# A nanobody against a bacterial YcfA-like protein

The starting design is a 123-residue nanobody that rests all three of its binding loops, CDR1, CDR2 and CDR3, on a bacterial YcfA-like protein. Every structure and binding outcome here comes from computer prediction, not measurement.

Target sequence: MPNIYSSKEIILVLEKCGFKFVSQKGSHGKYKDLDENTAIVPMNKKEIPEGTLRSILKQANISLKNFKINL

Starting nanobody: QVQLVETGGGLVQAGGSLRLSCAASGSTDIILNMGWFRQAPGKEREFVATIRVGGGTTYYADSVKGRFTISRDNGKNMVYLQMHSLKPEDTAIYYCAASPIYARGDPSKYDYWGQGTQVTVSS

Residues are numbered sequentially along each chain, without an antibody numbering scheme.

In CDR1, Asp29 hydrogen-bonds to the target's Ser63 and forms a salt bridge with its Lys65. Ile30 lies against the target helix bearing Lys65, Asn66 and Ile69, and Leu32 touches the target's Cys17. In CDR2, Arg52 pairs with the target's Asp33, while Thr57 meets its Leu34 and Asp35. In CDR3, Pro100 reaches the target's Asn66, Ile69 and Asn70, and Ile101 and Tyr102 cover its Lys16 to Gly18.

Each mutant is made from the running best and compared with it. Mutations are always in the nanobody.

## The CDR2 glycines

Problem: A mutant has alanine in place of Gly56, which only grazes the target's Asp35. Is it predicted to out-bind the starting design?

Solution: Yes, and it becomes the running best. Ala56 makes a backbone hydrogen bond to Asp35. Alanine is less flexible than glycine, so it may steady the loop in a shape that suits this bond.

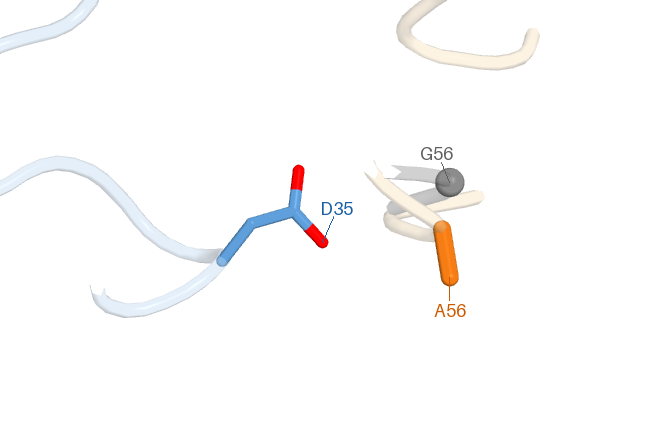
Alanine in place of Gly56 beside the target's Asp35, with the old side chain gray, the new one orange and target residues blue. Dashes in these pictures mark polar contacts in a single prediction; some don't hold up in repeat predictions, and the text doesn't count them.

Problem: Gly54 has a backbone hydrogen bond with the target's Asn61. What is the predicted verdict on isoleucine in its place?

Solution: Strongly detrimental, so Gly54 stays. The mutant has no reliable binding pose. Perhaps the loop, as it sits in this design, cannot accommodate a branched side chain.

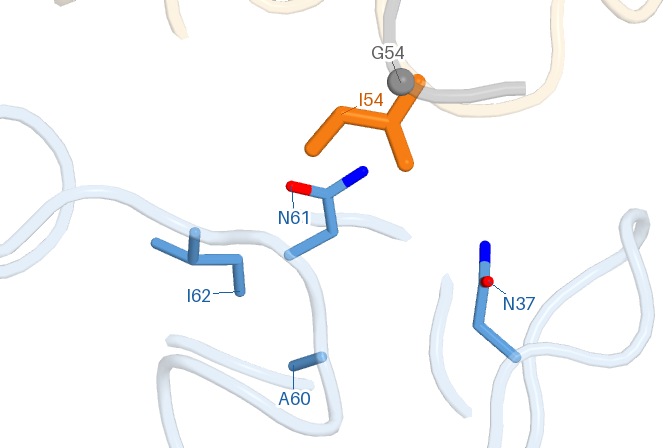
Isoleucine in place of Gly54, with the target's Asn37, Ala60, Asn61 and Ile62.

## CDR1 and CDR3 on the target's helices

Problem: Suppose we put asparagine in place of Asp29, which touches the target's Ser63 and Lys65, and valine in place of Ile101, which leans on its Lys16. What happens to predicted binding?

Solution: It falls sharply, and neither mutation is kept. Both new residues retain the old contacts, which leaves the drop unexplained. Losing a negative charge near Lys65 or shrinking the greasy surface against Lys16 could each contribute.

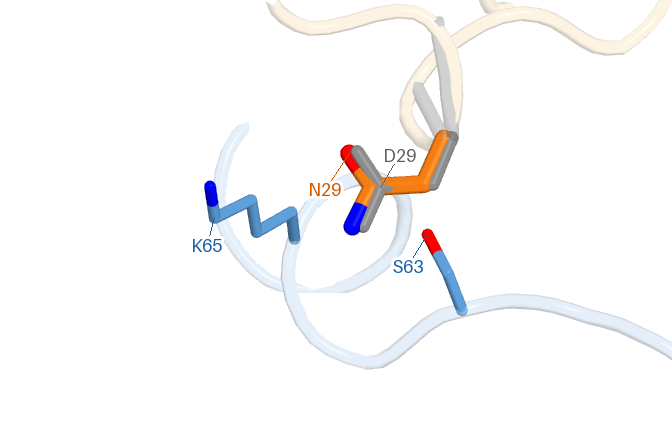
Asparagine in place of Asp29, with the target's Ser63 and Lys65.

Problem: Take isoleucine in place of Leu32 and glutamine in place of Tyr102. Both old residues touch the target's Cys17, and Tyr102 also covers its Gly18 and bonds backbone to backbone with its Lys16. Can this mutant out-bind the running best in the prediction?

Solution: Yes, it can, and both mutations carry forward. The new residues hold the same contacts. Elsewhere, Arg52 gains a hydrogen bond to the target's Cys17 backbone and packs against its Asp33, and Ile30 settles against its Asn66, though Gly54 loses its bond to Asn61. The interface seems to reseat a little, and neither mutation can be credited alone.

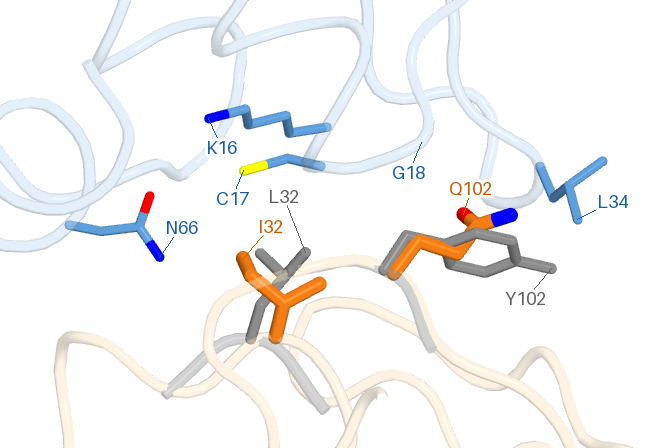
Glutamine in place of Tyr102 and isoleucine in place of Leu32, with the target's Lys16, Cys17, Gly18, Leu34 and Asn66.

Problem: Ile30 and Pro100 both touch the target's Ile69 and make backbone hydrogen bonds to its Asn66. What is the predicted verdict on tyrosine in place of Ile30 with glutamine in place of Pro100?

Solution: Strongly detrimental, and both are dropped. No dependable pose emerges. Two larger, more polar residues may fit poorly against this helix, although either alone could be responsible.

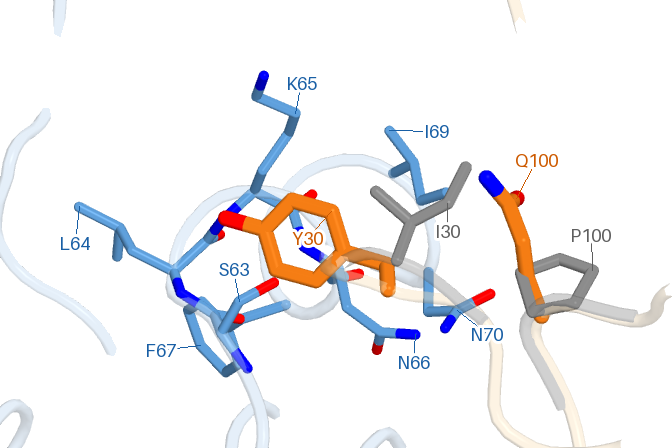
Tyrosine in place of Ile30 and glutamine in place of Pro100, laid onto the earlier design's pose, with the target's Ser63 to Phe67, Ile69 and Asn70.

## The target's acidic patch and the surrounding contacts

Problem: Arg52 now forms salt bridges with the target's Asp33 and Asp35 and bonds to its Cys17 backbone. What happens to predicted binding with asparagine in place of Arg52?

Solution: It drops steeply, so Arg52 remains. The model cannot place this mutant with confidence. Short, neutral asparagine probably lacks both the reach and the charge to tie those three target residues together.

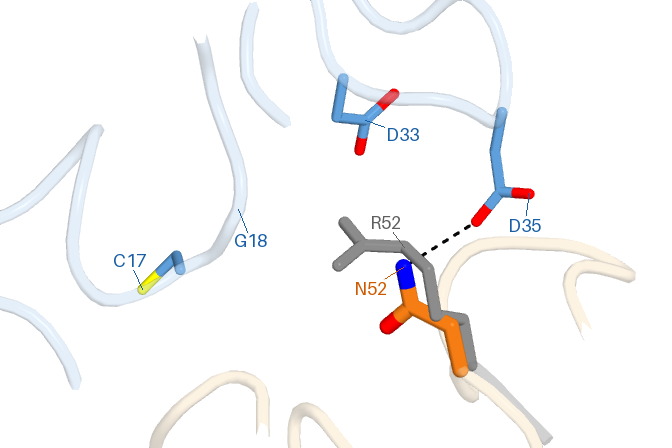
Asparagine in place of Arg52, with the target's Cys17, Gly18, Asp33 and Asp35.

Problem: A mutant has glycine in place of Ser27, which brushes the target's Lys65, and methionine in place of Asp29, which rests on and bonds to its Ser63. Is it expected to out-bind the running best?

Solution: No, it falls far short and is set aside. Its pose is uncertain. Glycine may loosen CDR1, and methionine removes a charge near Lys65, but the two effects cannot be separated.

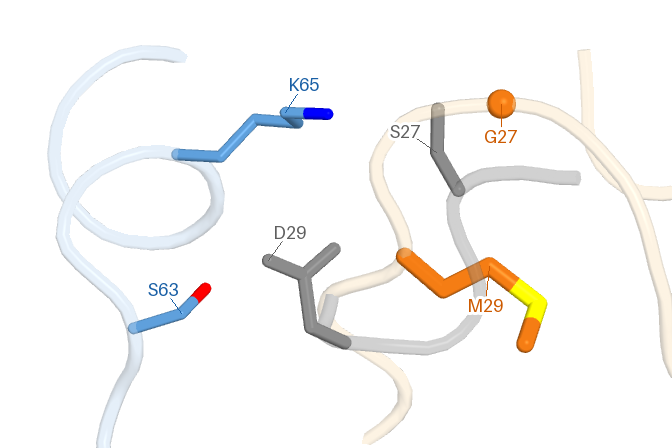
Methionine in place of Asp29 and glycine in place of Ser27, laid onto the earlier design's pose, with the target's Ser63 and Lys65.

Problem: Ile30 nestles among the target's Lys65, Asn66 and Ile69. What is the predicted verdict on methionine in its place?

Solution: Strongly detrimental, so Ile30 stays. No trustworthy pose is found. Methionine is also hydrophobic, which suggests that shape matters: a long, flexible chain may sit less well here than a compact, branched one.

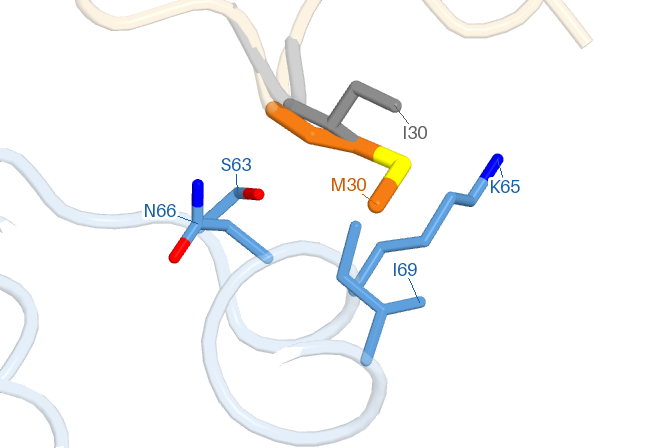
Methionine in place of Ile30, laid onto the earlier design's pose, with the target's Ser63, Lys65, Asn66 and Ile69.

Problem: Suppose tryptophan goes in place of Asp29, against the target's Ser63. What happens to predicted binding?

Solution: It decreases greatly, and Asp29 is retained. The mutant finds no convincing pose. A large, uncharged ring is probably a poor substitute for a small acid on this polar edge near Lys65.

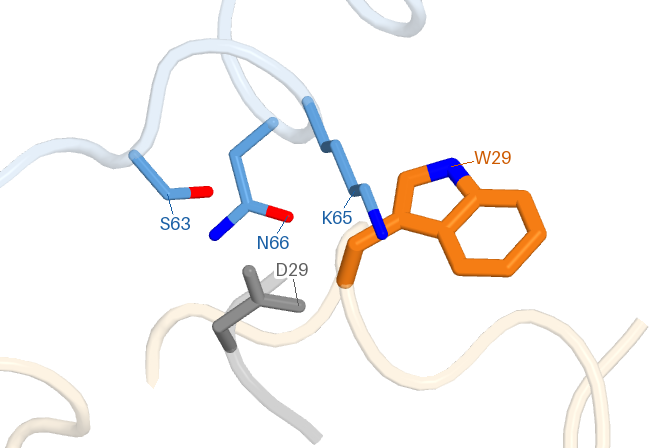
Tryptophan in place of Asp29, with the target's Ser63, Lys65 and Asn66.

Problem: Gln102 bonds to the target's Lys16 backbone and lies on its Cys17 and Gly18. Can methionine in place of Gln102 out-bind the running best in the model?

Solution: No, it falls short, and Gln102 stays. Met102 makes the same contacts, so they offer no explanation. A polar tip may simply suit this spot better than a greasy one.

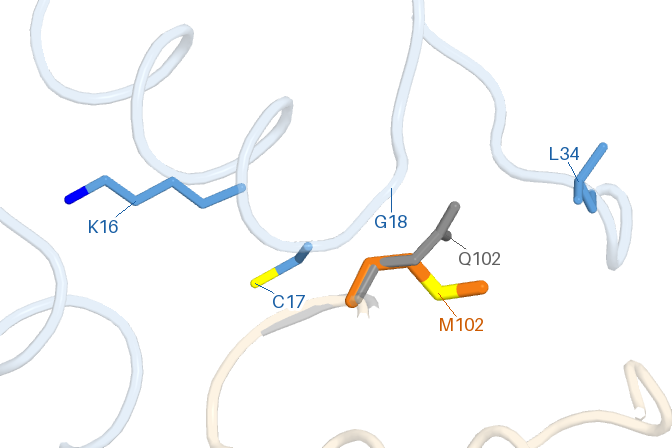
Methionine in place of Gln102, with the target's Lys16, Cys17, Gly18 and Leu34.

Problem: Consider asparagine in place of Arg52, the partner of the target's Asp33 and Asp35, together with serine in place of Ile101, which touches its Lys16. What is the predicted verdict?

Solution: Strongly detrimental, and neither is kept. Asn52 merely skims Asp35, with no salt bridges. Ser101 still meets Lys16, but Gln102 slips off the target's Cys17. Losing arginine is already costly on its own, so serine's share is unknown.

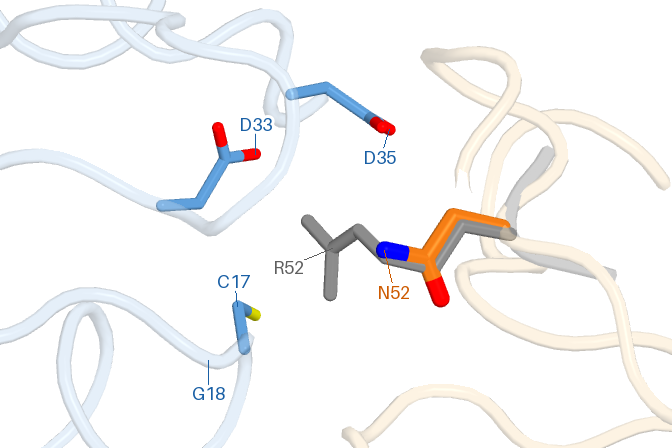
Asparagine in place of Arg52, with the target's Cys17, Gly18, Asp33 and Asp35.

## The backbone bonds of CDR2 and CDR3

Problem: Ala56 has a backbone bond with the target's Asp35, while Pro100 has backbone bonds with its Asn66 and Asn70 and touches its Ile69. What happens to predicted binding with isoleucine in place of Ala56 and tyrosine in place of Pro100?

Solution: It decreases, and both are discarded. Yet the bonds persist, Tyr100 adds packing against Asn70, and Gly54 regains its bond to the target's Asn61. The contacts do not account for the loss, though the extra bulk could strain either loop.

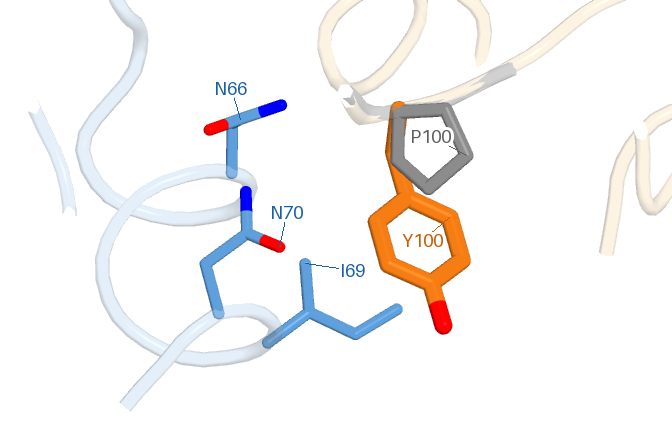
Tyrosine in place of Pro100, with the target's Asn66, Ile69 and Asn70.

Problem: A mutant has valine in place of Pro100, beside the target's Asn66, Ile69 and Asn70, and threonine in place of Arg104, which hardly reaches its Leu34. Is it predicted to out-bind the running best?

Solution: Yes, and it takes over as the running best. Val100 keeps both backbone bonds but no longer packs on Ile69, and Thr104 has no lasting target contact. Arg52 now touches Leu34. Either removing a rigid proline or trimming a long arginine might let the loops settle better.

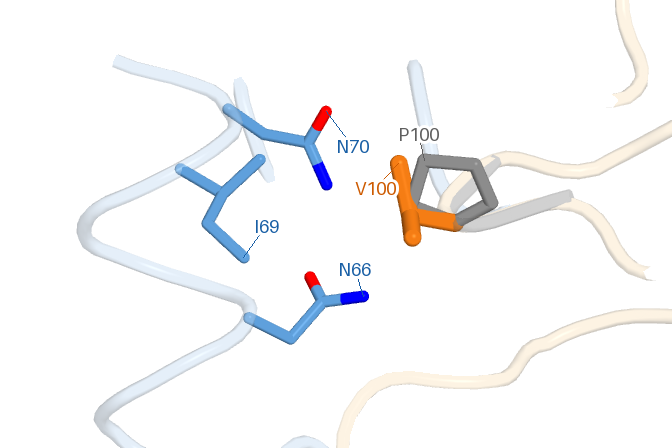
Valine in place of Pro100, with the target's Asn66, Ile69 and Asn70.

Problem: Gly55 makes only glancing contact with the target's Asp35. What is the predicted verdict on serine in its place?

Solution: Strongly detrimental, so Gly55 stays. Ser55 does hydrogen-bond to Asp35 and press against it. However, Ala56 loses its own bond to Asp35, and Arg52 loses its packing on the target's Asp33 and Leu34. The new contact apparently costs the loop a better arrangement.

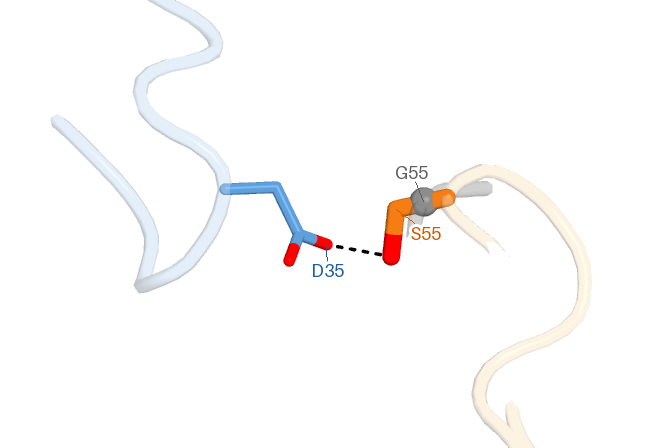
Serine in place of Gly55, with the target's Asp35.

Problem: Gly54 at this stage sits loosely near the target's Asp35, Asn37 and Asn61. What happens to predicted binding with isoleucine in place of Gly54 in this background?

Solution: It increases, and Ile54 joins the running best. It makes backbone hydrogen bonds to Asn37 and Asn61 and packs against Asn61, while Arg52 gives up its contact with the target's Leu34. The same mutation fares very badly earlier, before positions 32, 100, 102 and 104 change. Those changes may reposition the loop enough to make room, so a mutation's value can depend on its background.

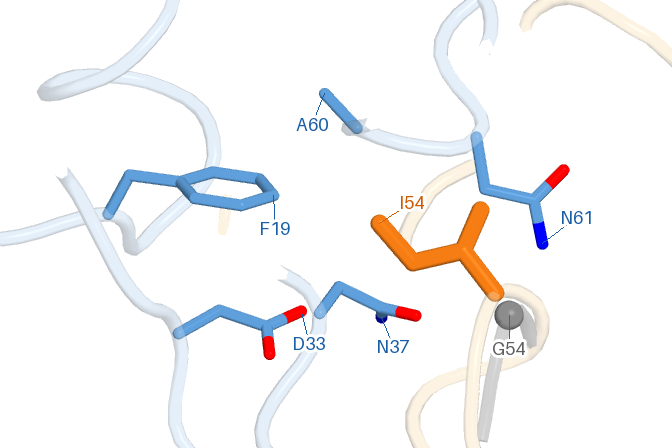
Isoleucine in place of Gly54, with the target's Phe19, Asp33, Asn37, Ala60 and Asn61.

## CDR1 along the target's Ser63 to Ile69

Problem: Take valine in place of Ile30, which lies on the target's Lys65, Asn66 and Ile69, and alanine in place of Tyr59, which grazes its Leu34. Can this mutant out-bind the running best in the prediction?

Solution: No, it roughly ties and is not adopted. Val30 preserves isoleucine's contacts, and Ala59 has no consistent contact. Unless the effects cancel, a smaller branched residue suffices at 30 and the ring at 59 adds little.

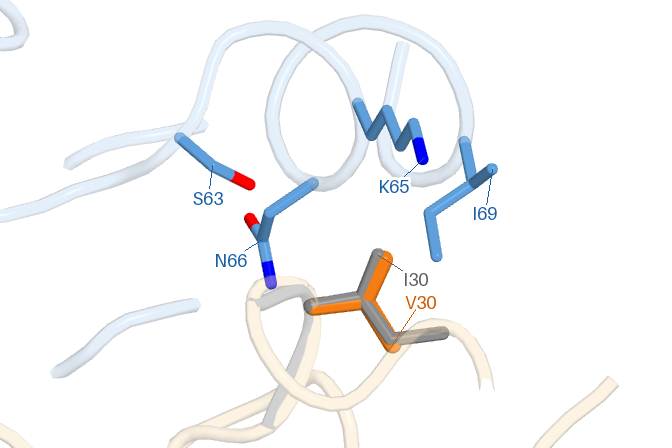
Valine in place of Ile30, with the target's Ser63, Lys65, Asn66 and Ile69.

Problem: What is the predicted verdict on leucine in place of Ile30, against that same target helix?

Solution: About neutral, so Ile30 remains. Leu30 keeps the backbone bond to the target's Asn66 and the packing on Lys65 and Ile69. It stops packing on Asn66, while Val100 picks up Ile69. The site seems to accept either branching pattern.

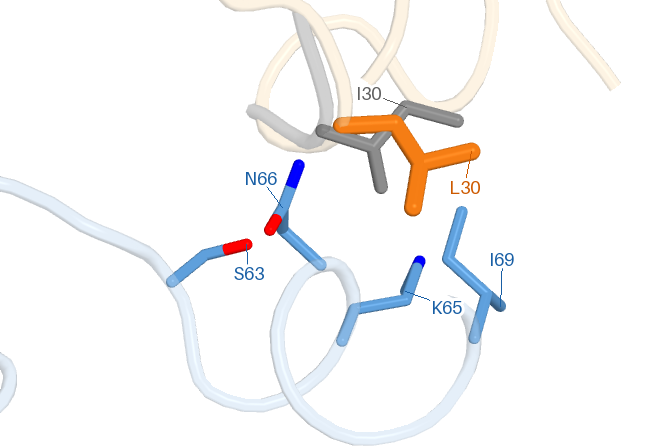
Leucine in place of Ile30, with the target's Ser63, Lys65, Asn66 and Ile69.

Problem: Suppose we introduce asparagine in place of Ser27, at the fringe of the target's Lys65, and valine in place of Ile30, on its Lys65, Asn66 and Ile69. What happens to predicted binding?

Solution: It stays about level, and the running best is unchanged. Asn27 remains peripheral, and Val30 again reproduces isoleucine's contacts, which probably explains the tie.

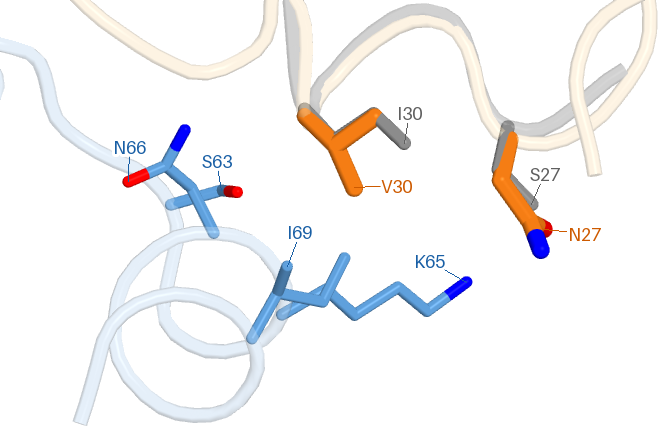
Valine in place of Ile30 and asparagine in place of Ser27, with the target's Ser63, Lys65, Asn66 and Ile69.

Problem: Asp29 still rests on the target's Ser63 and makes a backbone bond to it. Is leucine in place of Asp29 expected to out-bind the running best?

Solution: No, it falls far short and is dropped. Its pose cannot be assigned reliably. Leucine is much closer to aspartate's size than tryptophan is, so lost charge or polarity is a likelier cause than bulk alone.

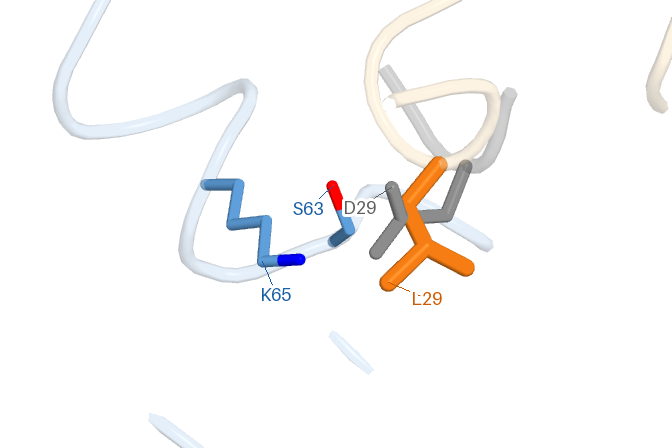
Leucine in place of Asp29, laid onto the earlier design's pose, with the target's Ser63 and Lys65.

## What this target wants from a binder

The best design overall carries Ile32, Ile54, Ala56, Val100, Gln102 and Thr104. It has a confidently modelled interface and is predicted to bind far better than the start.

Final nanobody: QVQLVETGGGLVQAGGSLRLSCAASGSTDIIINMGWFRQAPGKEREFVATIRVIGATTYYADSVKGRFTISRDNGKNMVYLQMHSLKPEDTAIYYCAASVIQATGDPSKYDYWGQGTQVTVSS

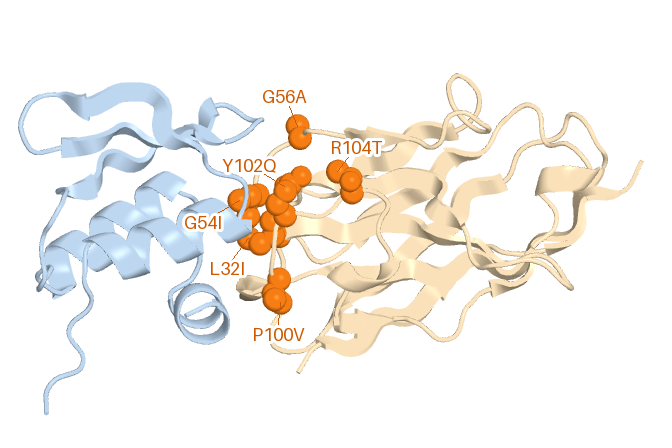
The whole final complex, with the target pale blue, the nanobody pale orange and the side chains that differ from the start as orange spheres.

In CDR1, the predictions favor aspartate at 29, beside the target's Ser63 and Lys65, since every mutant that removes it does far worse. Position 30 suits a branched hydrophobic residue against the target's helix, whether isoleucine, leucine or valine. Ile32 covers the target's Cys17.

In CDR2, they favor Arg52, whose long, positive side chain spans the target's Asp33, Asp35 and Cys17 backbone. Gly55 and Ala56 keep the loop compact at Asp35, which Thr57 also binds, though Thr57 is never varied. Isoleucine at 54 helps near the target's Asn37 and Asn61, but only in the later background.

In CDR3, they favor backbone hydrogen bonds from Val100 to the target's Asn66 and Asn70 and from Gln102 to its Lys16, with Ile101 packed alongside. Ile32, Val100, Gln102 and Thr104 all arrive in pairs, so their individual benefits are uncertain.

The predictions argue against hydrophobic residues at 29, methionine at 30 or 102, asparagine at 52 and serine at 55. They also caution against choosing a mutation just because it adds a contact, without checking what its neighbors lose.